# Design review: a nanobody against a PemK/MazF family toxin

The target surface covered in this work combined a leucine-rich helix, short strands and proline-rich loops. It belonged to a type II toxin-antitoxin system PemK/MazF family toxin from Streptomycetaceae, and the binder was a 112-residue nanobody (VHH).

Target sequence: MEGGAAPPGPGLRPQPGEIWWADVPYEDGPGSKDRPCLVLAVHRGAARVAKITSRYHDERPGVIPLPPGTVGDTHGRPSFLETDELREVRVRDFRRRVGAVDPLLWDQLRHL

Starting nanobody: EVQLVESGGGLVQAGGSLRLSCVASGIILRGRFLAWYRQPPGNERDWVATIFLDKTNYADSVKGRFTVSRDNAKNTLYLQMNSLEPEDTATYYCWDLLTRIWGQGTLVTVSS

The two are predicted to dock like this:
């Protein structure tokens, strides 16, 4: 596993409002990809997340820019949160915690 | 009833300036994640700018020319547009993340 932080130990879990690198399943087929994501809700063994991408999609109003530094240092480049394409990720597939989204932004996102 | 109402659009010569306003009712804009989008004639809606607290982000095509701001006392979001170009011709919309509500739009036409 990984060039970054060790995976969470047994009993450690992603929490709503946190940003993690995780192995996120593709929507339309088999497989998955390691990407940053915002944890929206946590259920038994899984979490609902919104993916974070470096690409803007001007046709999708639900793809919103995040404040600088939300995903770490991107050299000033914005990151975008895909609030319109939610995914389910197994807790065991969460790799590394990046941080938490700004609490005031979280207040606006947690009802998704 | 939550409403966002844009105003300030009109016809302007290339190189000119306009300030758009988005007045909110039924919600308080302080601290909210707010955005401006624009829809050029015959095209899809494009992201223009975002404000969250004191942090702003801009599409590359408007960076340095447009400034988004918020007046909490007037419950109003602004877009100051300078050095306007014909390619800026569009209907401009404000958008609130929490409610997902759009305004009705205000038309900006930039002539050569």
């Amino acid at each position: 596993m990984e060039g970054g932080a060790a995976p969470p130990g047994p009993g450690l879990r992603p929490q709503p409002g946190e940003i993690w690198w995780a192995d996120v399943p593709y929507e339309d087929g088999p497989g998955s990809k390691d990407r940053p994501c915002l944890v929206l809700a946590v259920h038994r063994g899984a979490a609902r997340v919104a993916k974070i991408t470096s690409r803007y999609h001007d046709e999708r109003p639900g793809v919103i820019p995040l404040p600088p530094g939300t995903v770490g240092d991107t050299h000033g480049r914005p990151s975008f949160l895909e609030t319109d394409e939610l995914r389910e990720v197994r807790v065991r597939d969460f790799r590394r915690r990046v941080g938490a989204v700004d609490p005031l932004l979280w207040d606006q996102l947690r009802h998704l | 009833e939550v409403q966002l109402v844009e105003s300030g659009g009109g016809l302007v010569q290339a190189g000119g300036s306009l300030r758009l306003s988005c007045v909110a009712s039924g919600i308080i804009l302080r601290g909210r994640f707010l955005a401006w989008y624009r829809q050029p004639p015959g095209n899809e809606r494009d992201w223009v700018a975002t404000i969250f607290l004191d942090k702003t982000n801009y599409a590359d095509s408007v960076k340095g020319r447009f400034t988004v701001s918020r007046d909490n006392a007037k419950n109003t979001l602004y877009l100051q547009m300078n050095s306007l170009e014909p390619e800026d011709t569009a209907t401009y919309y404000c958008w609130d993340l929490l409610t997902r509500i759009w305004g009705q739009g205000t038309l900006v036409t930039v002539s050569s």

Every structure and every verdict on binding came from computation, not measurement. Numbering runs sequentially along each chain, without an antibody scheme. All mutations were in the binder, and each candidate was made from the parent, the best design at that point. The starting nanobody had no reliable predicted pose on the toxin.

## p.Trp95Met + p.Arg100His

Compared with the parent, p.Trp95Met + p.Arg100His was predicted to reduce affinity. CDR3 gave up a large aromatic ring and a dependable positive charge. Neither design was placed reliably, so contacts could not explain the loss, and the parent stayed.

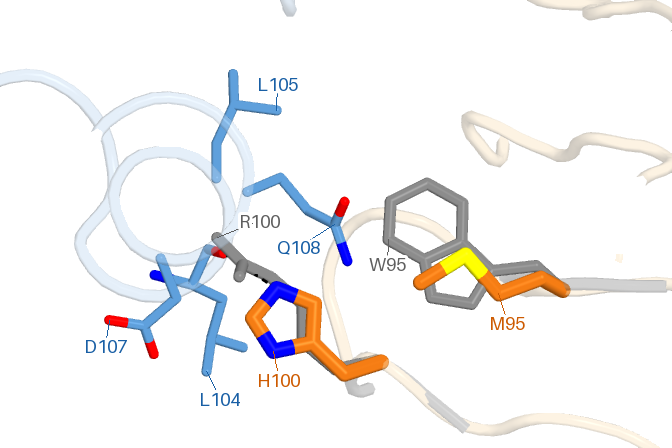
Mutations p.Trp95Met + p.Arg100His, with the parent overlaid on the candidate's pose, old side chains gray, new ones orange, and target Leu104, Leu105, Asp107 and Gln108 blue. These views use one predicted model apiece and draw its polar contacts as dashes; only those that persist from model to model count as bonds in the text.

## p.Arg32Glu + p.Asn57Lys + p.Leu98Ile

With p.Arg32Glu + p.Asn57Lys + p.Leu98Ile, the nanobody was expected to bind worse. The set reversed a charge in CDR1, added a positive one in CDR2 and shifted a side-chain branch in CDR3. The pose remained uncertain, and all three were dropped.

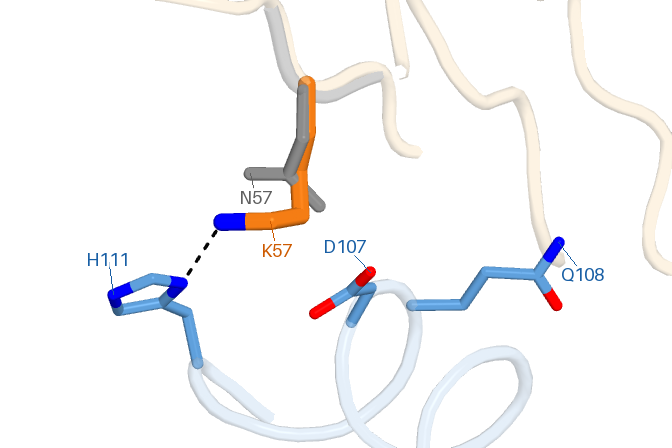
Mutation p.Asn57Lys with target Asp107, Gln108 and His111.

## p.Phe33Leu

The p.Phe33Leu variant was modelled as an affinity-reducing change. An aromatic ring in CDR1 became a smaller aliphatic group, but no trustworthy pose showed why that hurt. The parent kept Phe33.

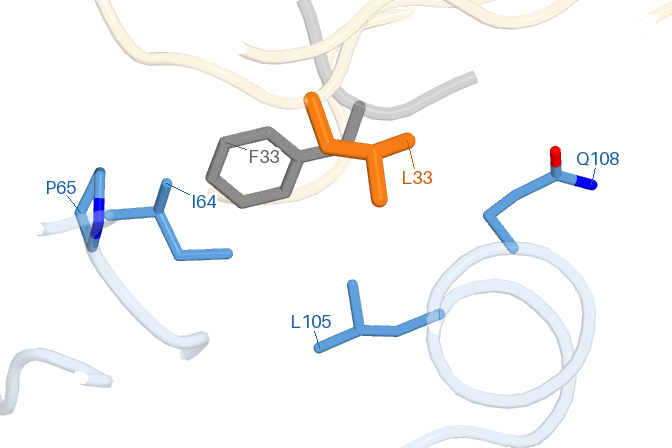
Mutation p.Phe33Leu with target Ile64, Pro65, Leu105 and Gln108.

## p.Phe33Tyr + p.Leu97Met

When the binder carried p.Phe33Tyr + p.Leu97Met, its predicted affinity fell. Both mutations were conservative, adding a hydroxyl in CDR1 and flexibility in CDR3. The interface stayed undefined, and neither was kept.

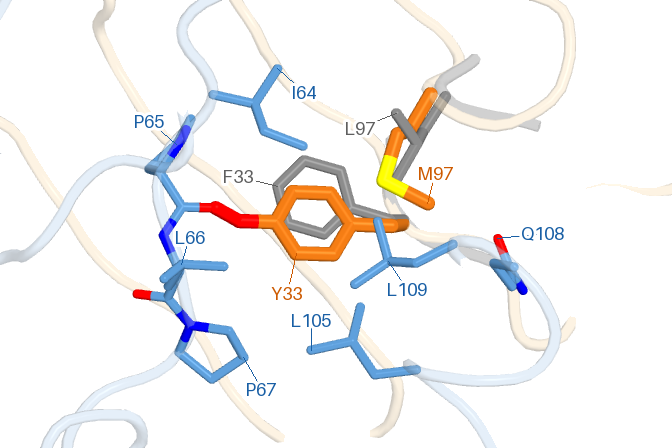
Mutations p.Phe33Tyr + p.Leu97Met with target Ile64, Pro67, Leu105 and Leu109.

## p.Arg32His + p.Leu97Tyr + p.Leu98Ser

Relative to the parent, p.Arg32His + p.Leu97Tyr + p.Leu98Ser was predicted to lower affinity. Adjacent CDR3 leucines became more polar while CDR1 lost an arginine. No dependable contacts accounted for the result, and the set was discarded.

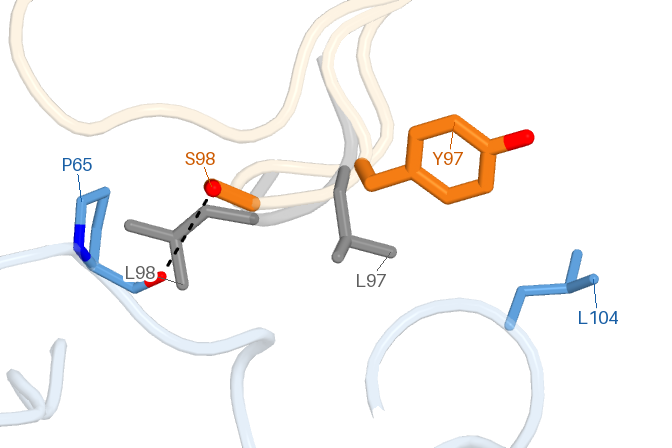
Mutations p.Leu97Tyr + p.Leu98Ser with target Pro65 and Leu104.

## p.Phe52Ile

Once p.Phe52Ile was made, the nanobody was expected to bind less well. Isoleucine kept this CDR2 position nonpolar, so the ring's size or shape may have mattered, although no secure pose backed that inference. Phe52 stayed.

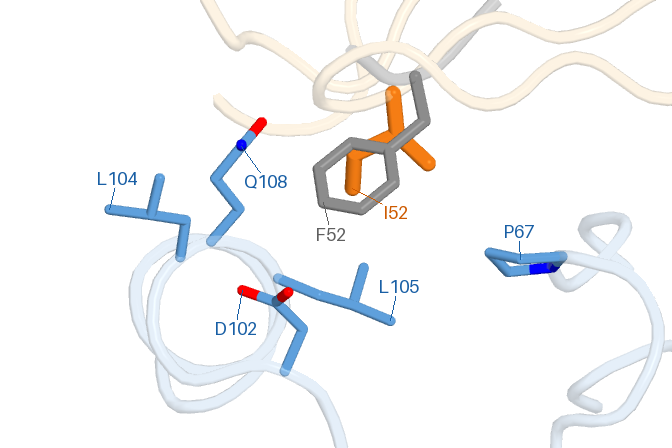
Mutation p.Phe52Ile with target Pro67, Asp102, Leu104 and Leu105.

## p.Phe33Ile + p.Phe52Leu

The p.Phe33Ile + p.Phe52Leu variant was computed to be affinity-reducing and was set aside. Trading both rings for branched chains echoed the single mutations at these CDR1 and CDR2 positions, again without interpretable contacts.

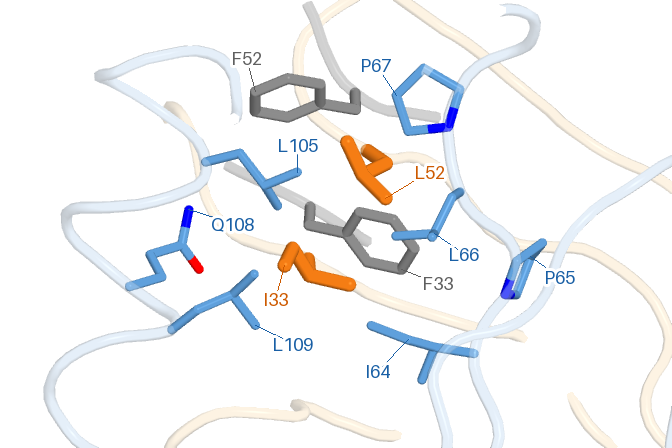
Mutations p.Phe33Ile + p.Phe52Leu with target Pro65, Pro67, Leu105 and Gln108.

## p.Leu53Glu + p.Leu98Phe + p.Arg100Phe

With p.Leu53Glu + p.Leu98Phe + p.Arg100Phe in place, modelled affinity dropped. The binder became more negative and gained aromatic bulk in CDR3, but its placement remained unresolved. The parent was retained.

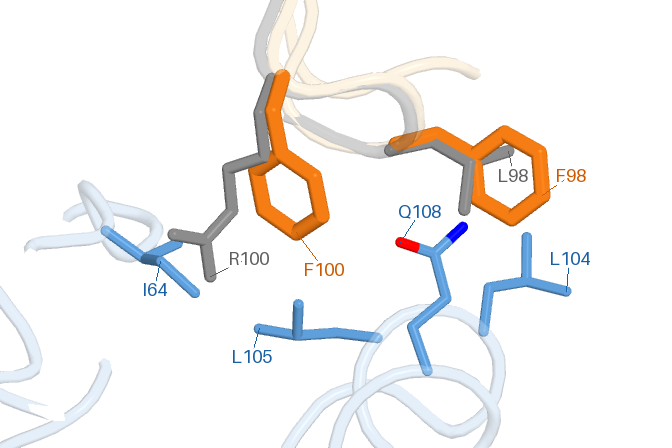
Mutations p.Leu98Phe + p.Arg100Phe with target Ile64, Leu104, Leu105 and Gln108.

## p.Thr50Ile + p.Trp95Val + p.Leu98Met

Against the parent, p.Thr50Ile + p.Trp95Val + p.Leu98Met was predicted to weaken binding. CDR2 lost a hydroxyl, while CDR3 lost an indole ring and gained a flexible methionine. Their effects could not be separated or tied to contacts, and none went forward.

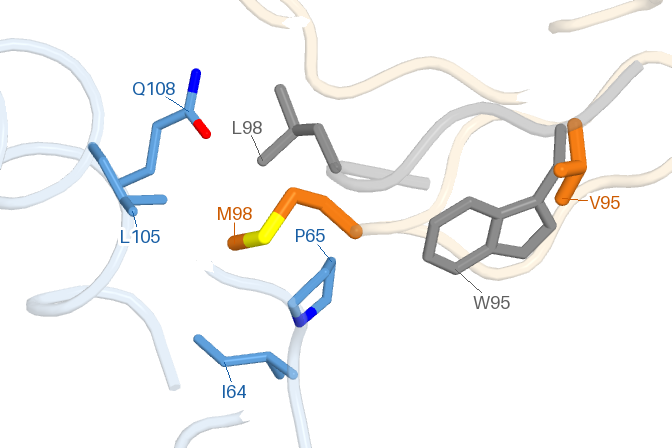
Mutations p.Trp95Val + p.Leu98Met with target Ile64, Pro65, Leu105 and Gln108.

## p.Phe33Gln + p.Asn57Tyr

Given p.Phe33Gln + p.Asn57Tyr, the nanobody was expected to bind worse. CDR1 exchanged a ring for a polar amide, and CDR2 did the reverse. No credible binding geometry emerged, and the pair was dropped.

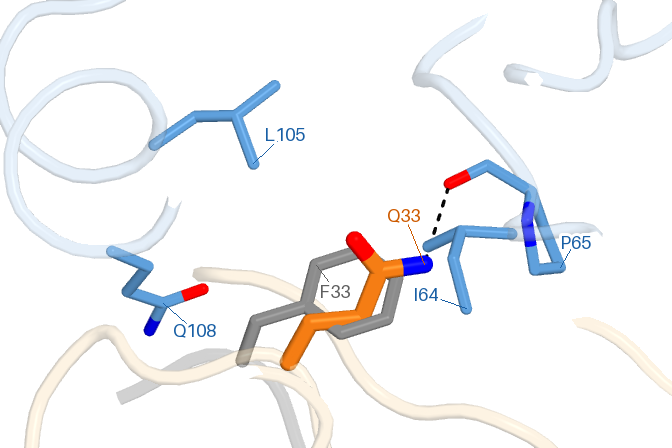
Mutation p.Phe33Gln with target Ile64, Pro65, Leu105 and Gln108.

## p.Phe52Thr + p.Leu53Tyr + p.Arg100Ser

The p.Phe52Thr + p.Leu53Tyr + p.Arg100Ser variant was a predicted affinity-reducing change. It moved an aromatic ring one position along CDR2 and removed a CDR3 charge. With the pose still in doubt, the cause was unknown, and the parent stood.

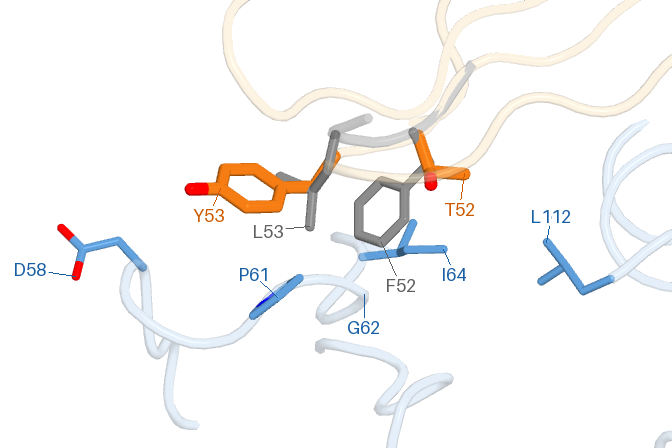
Mutations p.Phe52Thr + p.Leu53Tyr with target Asp58, Pro61, Ile64 and Leu112.

## p.Arg32Ser + p.Leu53Asn

When the binder bore p.Arg32Ser + p.Leu53Asn, its computed affinity declined. Compact, neutral polar residues in CDR1 and CDR2 left the interface undetermined, and the starting nanobody remained the parent.

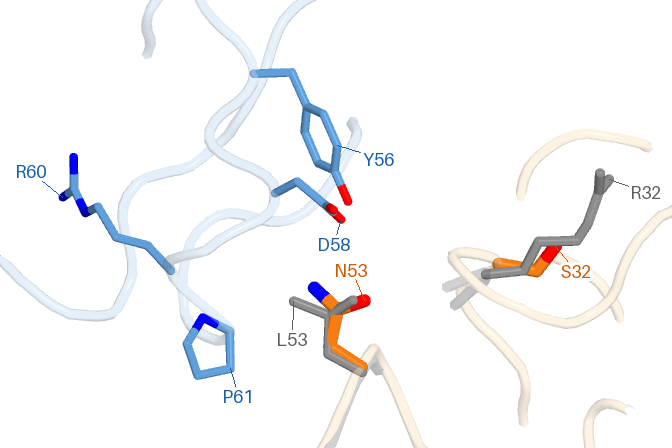
Mutations p.Arg32Ser + p.Leu53Asn with target Tyr56, Asp58, Arg60 and Pro61.

## p.Leu98Ala

Compared with the parent, p.Leu98Ala was predicted to enhance affinity. The binder now adopted a well-defined pose, with Ala98 in CDR3 resting against Gln108 on the target's helix. As the only mutation, it earned the credit, and this candidate became the parent.

A small nonpolar side chain plausibly let the loop settle against the helix. That reading fitted the losses with larger isoleucine, phenylalanine and methionine and with polar serine, although each of those had come with other mutations.

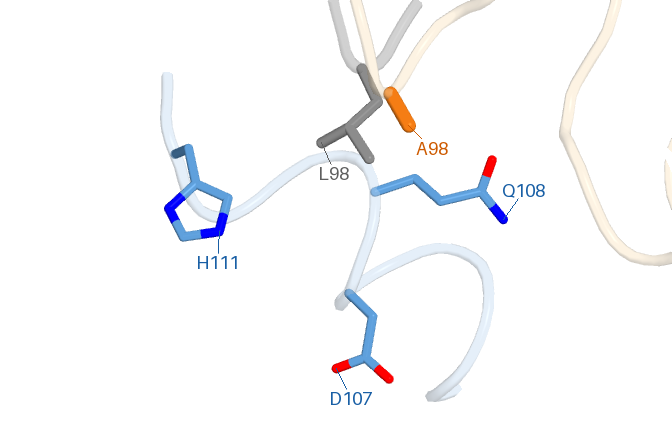
Mutation p.Leu98Ala with target Asp107, Gln108 and His111.

## p.Phe33Leu + p.Asn57Leu

With p.Phe33Leu + p.Asn57Leu, the nanobody was expected to bind far better. In CDR1, Phe33 had lain against target Pro65, Pro67 and Leu105. Leu33 let go of the prolines but kept the Leu105 contact and a backbone hydrogen bond to target Gln108. In CDR2, Asn57 had only grazed target Leu66, Pro68 and Pro78, whereas Leu57 pressed against Pro65, Pro67 and Pro78.

Position 57 thus took over the prolines, whose nonpolar rings probably suited a hydrocarbon better than an amide. Since p.Phe33Leu alone had hurt the starting design, it either depended on its new context or was carried by its partner. Both mutations joined Ala98 in the parent.

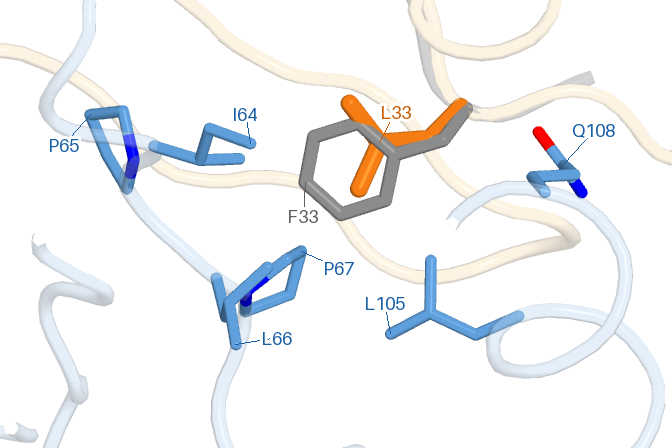
Mutation p.Phe33Leu with target Pro65, Pro67, Leu105 and Gln108.

## p.Leu33Phe + p.Leu34Met + p.Leu57Asn

The p.Leu33Phe + p.Leu34Met + p.Leu57Asn variant was modelled as a strongly affinity-reducing change. The binder could no longer be placed reliably, where the parent had held Leu33 against target Leu105 and Leu57 against the prolines. Undoing the preceding pair was a likely cause. Binder Leu34 had made no consistent target contact, but an indirect effect of methionine could not be excluded. The parent was unchanged.

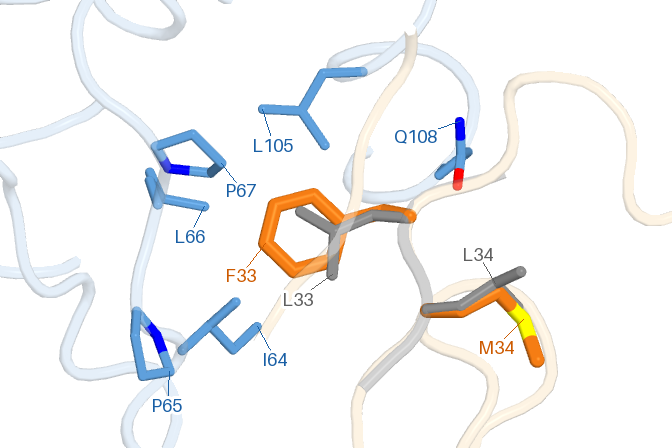
Mutations p.Leu33Phe + p.Leu34Met, overlaid on the parent's pose, with target Pro65, Pro67, Leu105 and Gln108.

## p.Ile28Thr + p.Asp54Gly + p.Leu57Ala

When the binder carried p.Ile28Thr + p.Asp54Gly + p.Leu57Ala, its predicted affinity rose sharply. Ala57 retained target Pro67 and Pro78 but lost Pro65. Positions 28 in CDR1 and 54 in CDR2 had no lasting target contact before or after, yet the unmutated binder Leu53 now met target Leu104.

Glycine's backbone freedom and the shorter side chain at 57 may have let CDR2 seat more closely, although no single mutation could be credited. All three passed into the new parent.

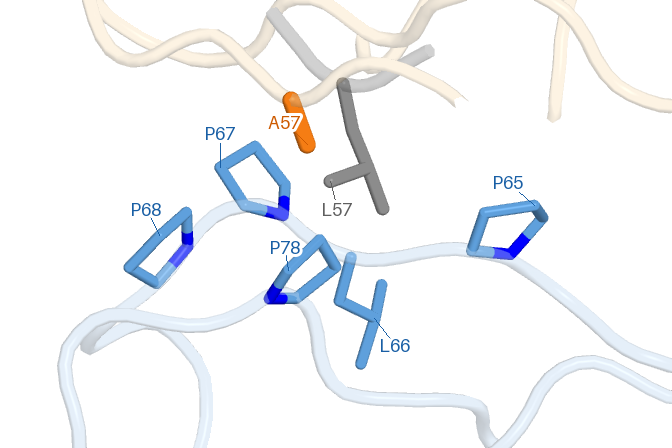
Mutation p.Leu57Ala with target Pro65, Pro67, Pro68 and Pro78.

## p.Phe52Arg + p.Leu97Trp

Relative to the parent, p.Phe52Arg + p.Leu97Trp was predicted to reduce affinity greatly. Phe52 in CDR2 had bridged target Pro67, Asp102, Leu104 and Leu105, while Leu97 in CDR3 had nestled against Ile64, Gln108 and Leu109. The candidate had no dependable pose.

Arginine probably fitted poorly in a mostly nonpolar site, despite the nearby aspartate, and tryptophan may have been the wrong shape for leucine's niche. Either could have caused the loss, and neither was kept.

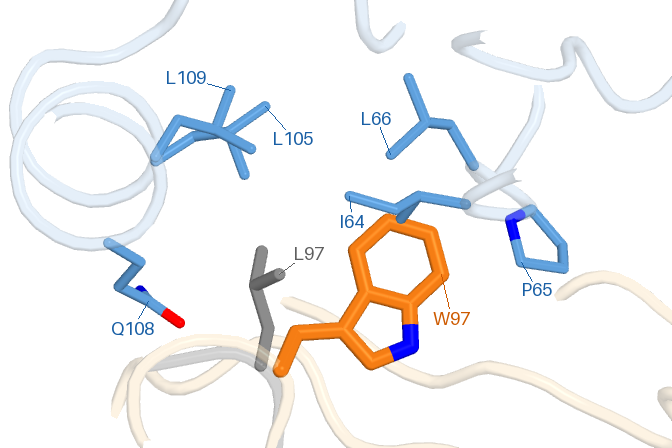
Mutation p.Leu97Trp, overlaid on the parent's pose, with target Ile64, Leu105, Gln108 and Leu109.

## p.Ile28Thr + p.Phe33Leu + p.Asp54Gly + p.Asn57Ala + p.Leu98Ala

The best design overall differed from the start by these five mutations. It was predicted to bind far better, with a confidently modelled interface.

Final nanobody: EVQLVESGGGLVQAGGSLRLSCVASGITLRGRLLAWYRQPPGNERDWVATIFLGKTAYADSVKGRFTVSRDNAKNTLYLQMNSLEPEDTATYYCWDLATRIWGQGTLVTVSS

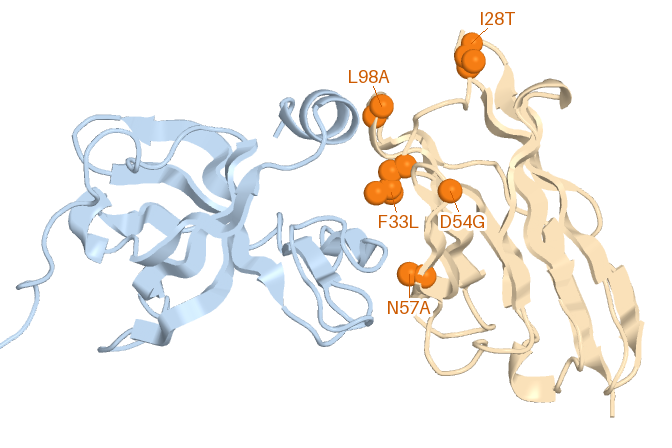
The whole final complex, with the target pale blue, the binder pale orange and side chains that differ from the start as orange spheres.

The predictions favored a largely nonpolar face spanning the target's prolines and helix. Binder Phe52 joined the two, flanked by Leu33 and Leu53 on the helix and by Lys55 and Ala57 on the prolines. Binder Trp95 and Leu97 covered target Ile64, and framework Trp47 lay against target Tyr56, Pro65, Pro78 and Phe80.

Hydrogen bonds relied on backbone atoms. Binder Gly31 and Leu33 made backbone hydrogen bonds to target Gln108, as Trp47 did to Tyr56. Binder Thr50 and Arg100 bonded to the backbones of target Pro65 and Gln108, respectively. Framework Asp46 sat near the like-charged target Asp58, a possible liability that went untested.

For side chains, the most direct predictions favored alanine over leucine at 98 and phenylalanine over isoleucine at 52. Combined mutations supported an aliphatic residue at 57, with alanine sufficient alongside Thr28 and Gly54, and supported Leu33 only together with an aliphatic 57 and Ala98. The predictions disfavored losing the ring at 52 and, less directly, adding bulk at 98 or polarity at 53. Every candidate that replaced Arg32, Thr50, Trp95, Leu97 or Arg100 also fared worse, though none of those replacements was tested alone.